# Minibinder variants against a chorismate mutase domain-containing protein

Target, a chorismate mutase domain-containing protein: MSTTHAAPTHTETTAPGRTDGGETDGARGRIDALDEQIIALVRERMTVSAAVQSARIAAGGRRVNLSREMEILARYRDDLGKPGTALAMTLLELCRGRV

Starting binder: GLSKKEREEEKQALAKEVAEKYFKRIEARIKKYKKKAPRATKILKKMVKKLKKKEVITESVLEKLRRALAYSLQYLAEGDNPKAIKRLEKKANQ

Computed backbone of the complex, before any changes:
């Protein structure tokens, strides 16, 4: 009738300075998850960009809209600084595909 | 907000920053592939040199730099393939 629920044995396993791997492993695991999410978003952006490029080319336009790309670069520069500019340039390169 | 002059100055500053990043990326790839693709790297080096002479960084200059980087990504790994060199030479003269 009564069920004796054993106390949860999973407690905070990491204390500063005692188990180096525990706290670092948790933070590393979170970073790995973030990297997976970033990669997935980049792949999605590549797919959407390819569709936009195809539609633009079919309508007689250019594959690349440099004015639009400069707006994107400015946004990344504003939010992330000069490394953000470099990141956005690489992102745009990935999303353009081959000539 | 920003005045018209200040907005134009910001656009020029960004354009110069982007152009410098293109130069650095293209030059790094030229250096990496100099032995594997000496003809292709020589053509790209000439293109970059012509673009460095431009005093004003216009959208046209940025588009040509973007294309030069794309060519470095597309052609240098081919190791001076004769058809690739012919295409690259044609593009360098545009």
């Amino acid at each position: 009738m009564s069920t004796t629920h054993a106390a949860p044995t999973h407690t905070e396993t990491t204390a500063p300075g005692r188990t180096d791997g525990g706290e670092t492993d948790g933070a590393r695991g979170r970073i790995d998850a973030l990297d997976e999410q970033i990669i997935a978003l980049v792949r999605e952006r590549m797919t959407v960009s390819a569709a936009v490029q195809s539609a633009r080319i079919a309508a007689g336009g250019r594959r690349v809209n440099l004015s639009r790309e400069m707006e994107i670069l400015a946004r990344y520069r504003d939010d992330l600084g000069k490394p953000g500019t470099a990141l956005a340039m690489t992102l745009l390169e990935l999303c353009r595909g081959r000539v | 907000g920003l005045s018209k002059k200040e907005r134009e100055e910001e656009k020029q500053a960004l354009a110069k920053e982007v152009a410098e990043k293109y130069f650095k990326r293209i030059e790094a790839r030229i250096k990496k592939y100099k032995k594997k693709a000496p003809r292709a790297t020589k053509i790209l080096k000439k293109m970059v040199k012509k673009l460095k002479k431009k005093e004003v960084i216009t959208e046209s200059v940025l588009e040509k730099l973007r294309r030069a980087l794309a060519y470095s990504l597309q052609y240098l790994a081919e190791g001076d393939n004769p058809k690739a060199i012919k295409r690259l030479e044609k593009k360098a003269n545009q």

All structures and outcomes here were predicted by a model, and none was measured.

## Binder helix 1 and the target's helical face

According to the structural model, the first candidate, E17M+R25P, greatly decreased binding. Binder E17 had formed a salt bridge with target R77 and a hydrogen bond to T85, while binder R25 had hydrogen-bonded to target T90 and the A86 backbone. The variant could not be placed reliably. Neither replacement can reproduce those bonds, and proline may also have distorted helix 1, but the two effects could not be separated.

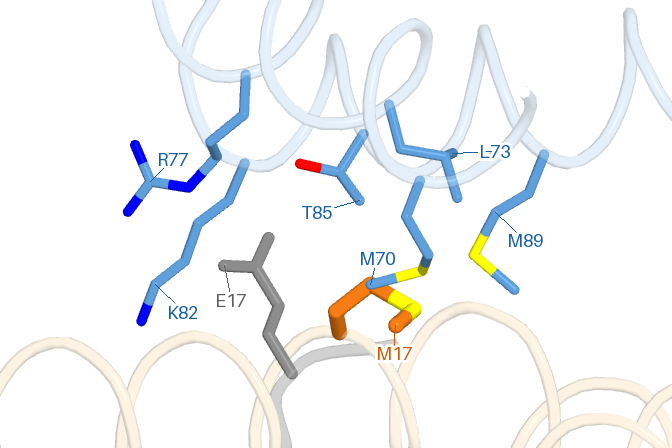
E17M laid onto the earlier pose near target R77, K82 and T85, with the old side chain gray, the new one orange and target residues blue. Dashes in these pictures mark polar contacts in a single prediction; a bond that most other predictions lack is treated as absent in the text.

The L14F mutation strongly boosted predicted affinity. Leucine had touched target M70 and A74; phenylalanine kept both and also reached L73, R77 and T85. The broad ring probably filled this largely nonpolar patch more completely. Among other adjustments, binder V18 switched from target M89 to M70, and binder L69 met target E93. L14F was carried forward.

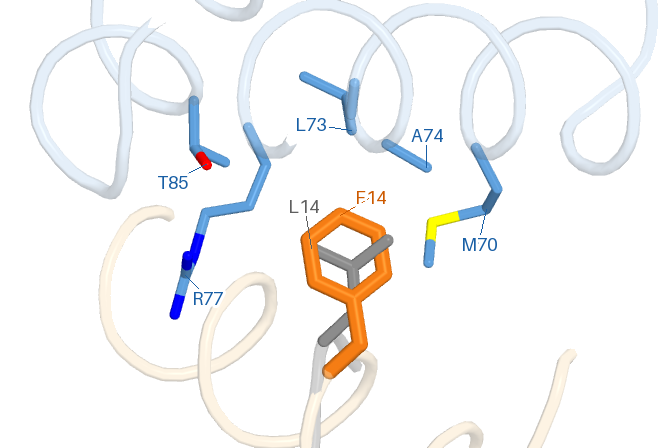
L14F with target M70, L73, A74, R77 and T85.

Relative to the best design so far, F14K seemed to strongly disfavor complex formation in the model. No dependable binding mode emerged. Lysine probably suffered both from losing the ring's packing and from bringing a positive charge near target R77, so F14 stayed.

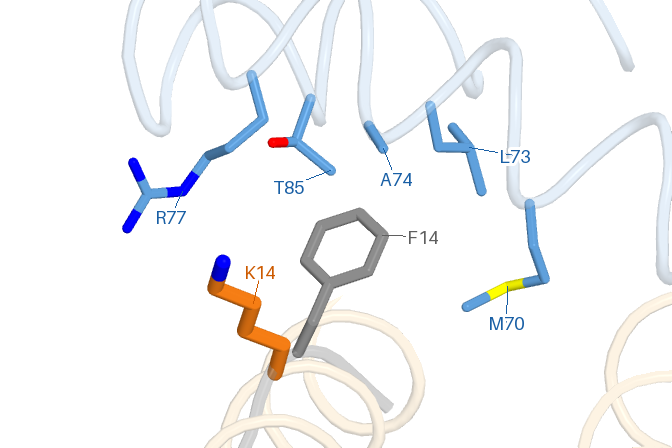
F14K laid onto the earlier pose beside target M70, L73, A74, R77 and T85.

Against the best design so far, the Y22R variant lost heavily on predicted affinity and was dropped. Both side chains rested on target M89, and the only contact lost was between binder K21 and target A86. That hardly explains so large a decline, though an aromatic ring may suit methionine better than a charged group does.

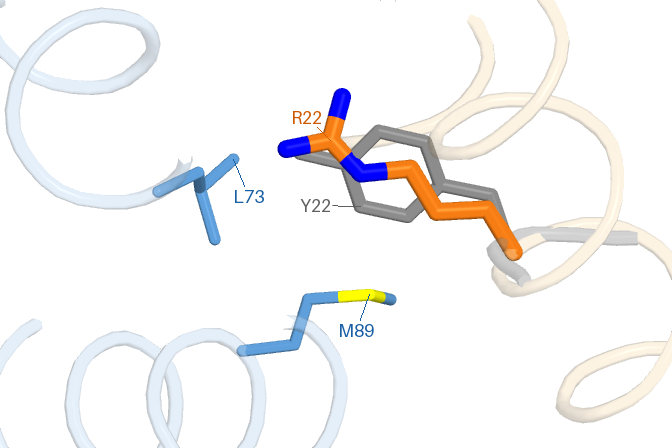
Y22R with target L73 and M89.

F14I, the prediction suggested, may have rendered the binder far less potent at binding, and it was rejected. The contacts that F14 had made from target M70 to T85 gave way to an uncertain placement. Hydrophobicity alone was apparently not enough: isoleucine is shorter and branches near the backbone, so it probably could not cover the same surface.

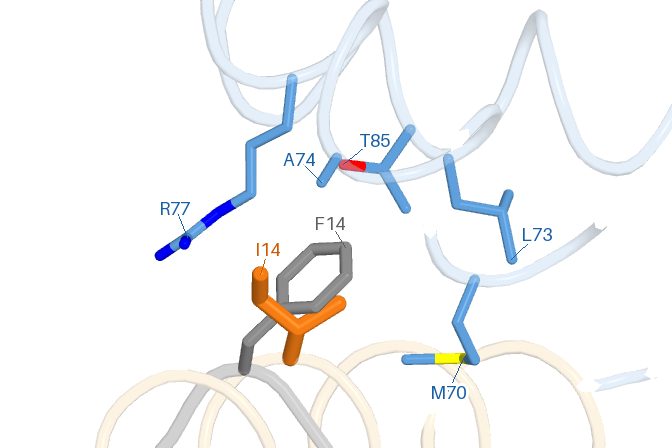
F14I with target M70, L73, A74, R77 and T85.

As for R25M, this candidate was predicted to bind much more loosely and was discarded. Besides its hydrogen bonds to target A86 and T90, binder R25 had lain against target M89 and by now paired with target E93. With methionine, the model found no convincing complex. Since methionine suits helices, the missing polar interactions were the likelier cause.

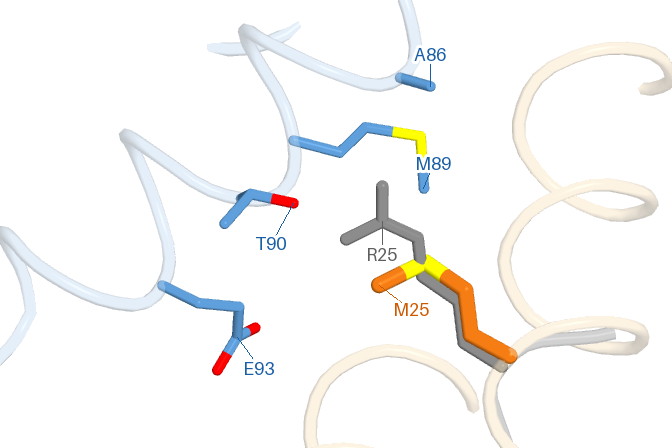
R25M with target A86, M89, T90 and E93.

According to the structural model, E17L sharply decreased binding. Leucine still touched target K82 but gave up the R77 salt bridge and the T85 hydrogen bond. A carboxylate seemed the better match for this positively charged spot, and binder E17 was retained.

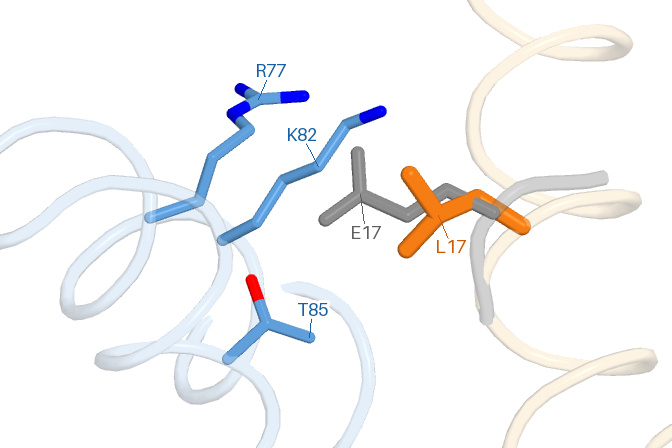
E17L with target R77, K82 and T85.

## Binder helix 3 and the target's C-terminal end

The L69H mutation left predicted affinity about the same. Histidine lay against target E93 just as leucine had, suggesting that this contact did not need a strictly nonpolar side chain. The mutation was not kept.

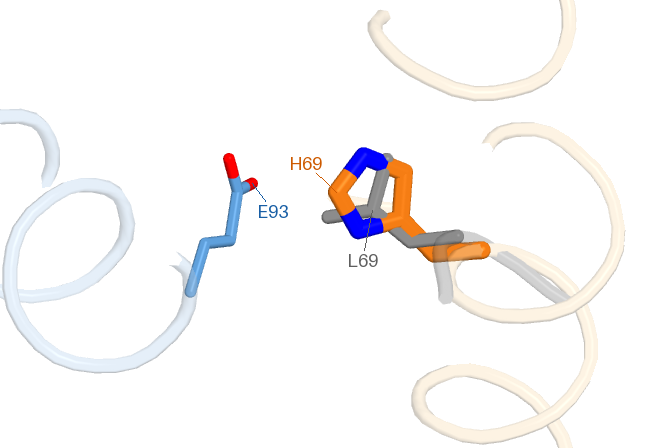
L69H with target E93.

Relative to the best design so far, R67F+Y71F seemed to favor complex formation in the model. Neither original residue had made a lasting target contact. Binder F67 now settled against target V99, while F71 only grazed it. Elsewhere, binder R66 reached target V64, binder Q74 hydrogen-bonded to the target G97 backbone, and binder Y75 met target R98, although helix 1 lost its E17 hydrogen bond to target T85 and its K21 contact with target A86. Nonpolar cover for V99 may have helped seat the target's tail, but neither mutation was tested alone. Both were carried forward.

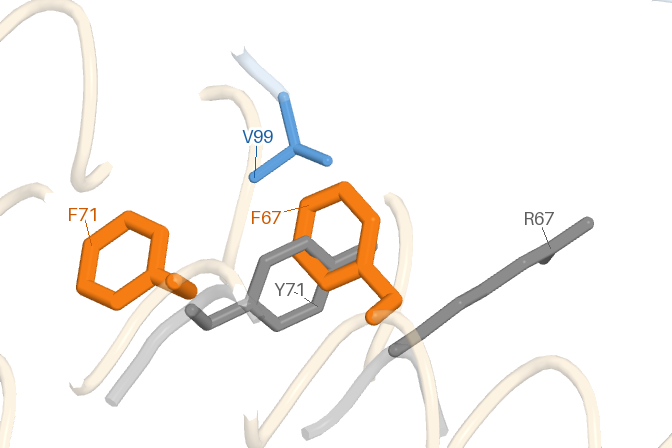
R67F+Y71F with target V99.

## Packing along helices 1 and 3

Against the best design so far, the V18W variant lost badly on predicted affinity. Binder V18 had fitted against target M70 and L73, whereas the tryptophan variant had no well-defined bound position. The indole was probably too bulky for that space, and valine stayed.

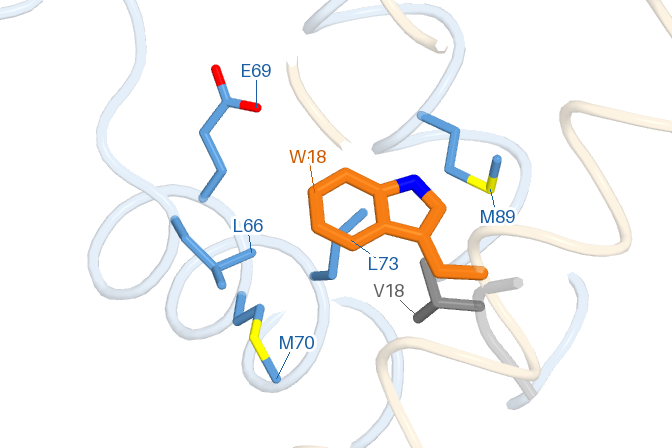
V18W with target L66, E69, M70, L73 and M89.

Y22R, tried on the updated binder, may have made it far less potent at binding, going by the prediction. This time arginine lost tyrosine's contact with target M89 and found no stable substitute. The binder shifted, separating its E59 from target L66 and its R66 from target V64. Y22, which was kept, may therefore have helped hold the overall orientation.

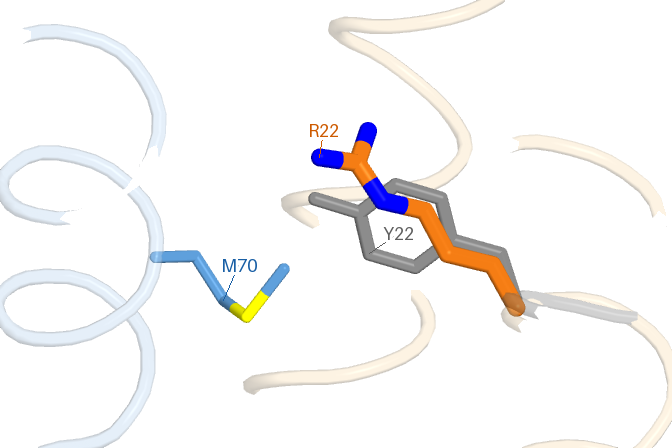
Y22R near target M70, with the old binder laid onto the new pose.

With A70W, the binder was predicted to hold the target more loosely. Alanine had touched target V99; tryptophan added target R96, and helix 1 regained its T85 hydrogen bond and A86 contact on the target. However, binder Y75 no longer lay against target R98 and V99, so the large ring may have disturbed the fit of the tail. The mutation was dropped.

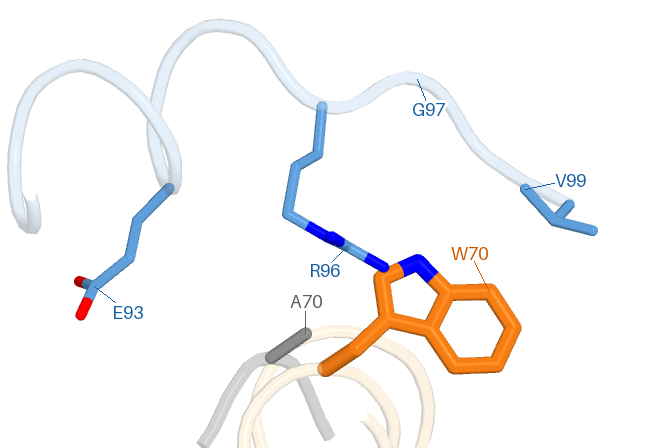
A70W with target E93, R96, G97 and V99.

According to the structural model, K21L increased binding. Leucine preserved lysine's contacts with target T85 and M89 and added A86, while binder L69 also reached target M89. This uncharged patch probably preferred a compact hydrophobic side chain to a flexible, charged one. K21L was carried forward.

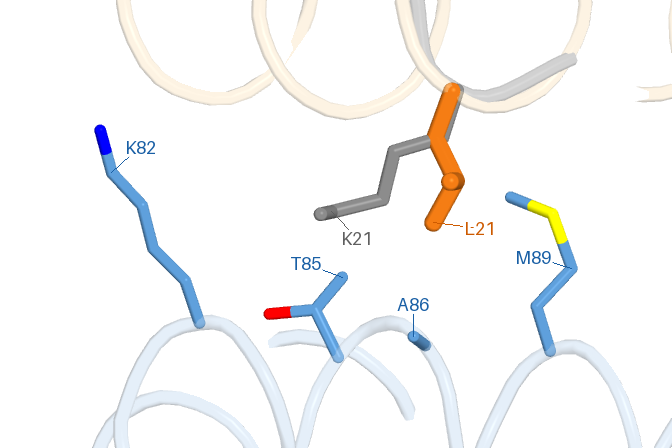
K21L with target K82, T85, A86 and M89.

The A15N mutation essentially spared predicted affinity but was not adopted. Both residues merely brushed target M70, consistent with a tolerant position at the rim. Binder R25 lost its salt bridge to target E93, and binder Y75 its hydrogen bond to target R98, without evident cost.

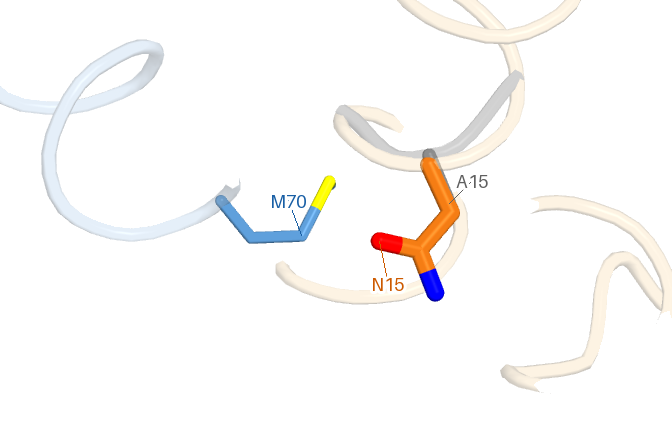
A15N with target M70.

Relative to the best design so far, F14I+A70L seemed to strongly disfavor complex formation in the model and was rejected. Of the target patch that binder F14 had covered, isoleucine reached only R77. Binder L70 added target E93 to alanine's contacts with R96 and V99, but binder L62 left target L66 and binder Y75 lost its hydrogen bond to target R98. F14I had been very damaging alone and probably sufficed here; the effect of A70L remained unknown.

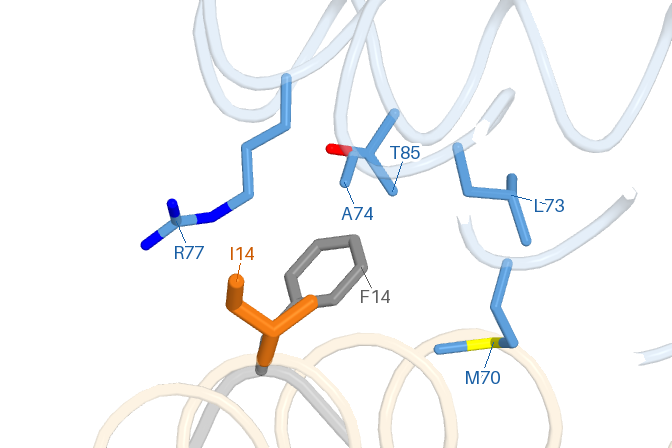
F14I with target M70, L73, A74, R77 and T85.

Against the best design so far, the L73I+K91R variant roughly tied on predicted affinity, and neither mutation was kept. Binder position 73 touched target E93 with either side chain, and position 91, on helix 4, made no persistent target contact before or after. Binder R25 gained packing against target A86, while binder Y75 lost its hydrogen bond to target R98. Both swaps were chemically conservative, which may explain the tie.

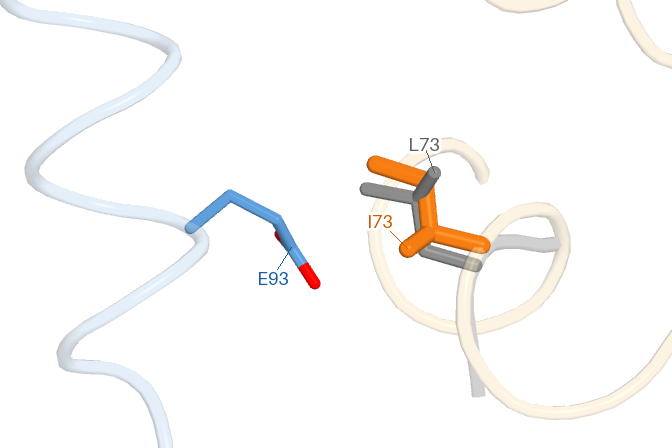
Binder L73I with target E93.

## The whole interface

The best design overall carried L14F+K21L+R67F+Y71F and was predicted to bind far better than the start.

Final binder: GLSKKEREEEKQAFAKEVAELYFKRIEARIKKYKKKAPRATKILKKMVKKLKKKEVITESVLEKLRFALAFSLQYLAEGDNPKAIKRLEKKANQ

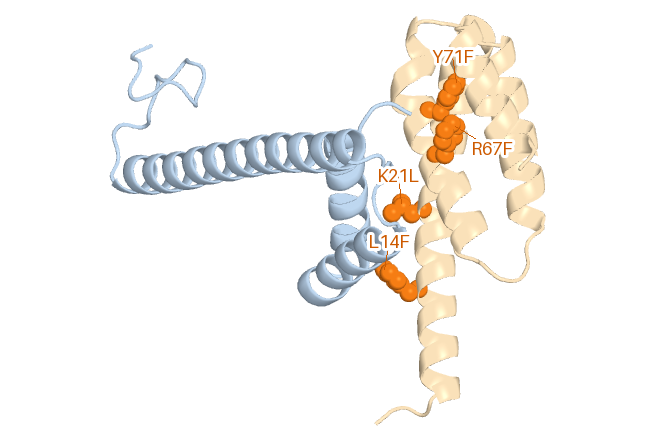
The final complex, with the target pale blue, the binder pale orange and side chains that differ from the start shown as orange spheres.

On binder helix 1, the predictions favored a nonpolar strip supported by specific charges. That meant phenylalanine at 14 for target M70, L73 and A74, a small hydrophobic residue at 18, leucine at 21 for target T85, A86 and M89, and tyrosine at 22 for target M89. Glutamate at 17 matched target R77, and arginine at 25 matched target T90, E93 and the A86 backbone.

On helix 3, they favored the F67 and F71 pair near target V99, with alanine at 70 and binder Q74 and Y75 engaging the target's tail. Binder positions 15, 69, 73 and 91 tolerated the substitutions tried. The predictions argued against lysine or isoleucine at 14, tryptophan at 18 or 70, arginine at 22, and nonpolar replacements for the charges at 17 and 25.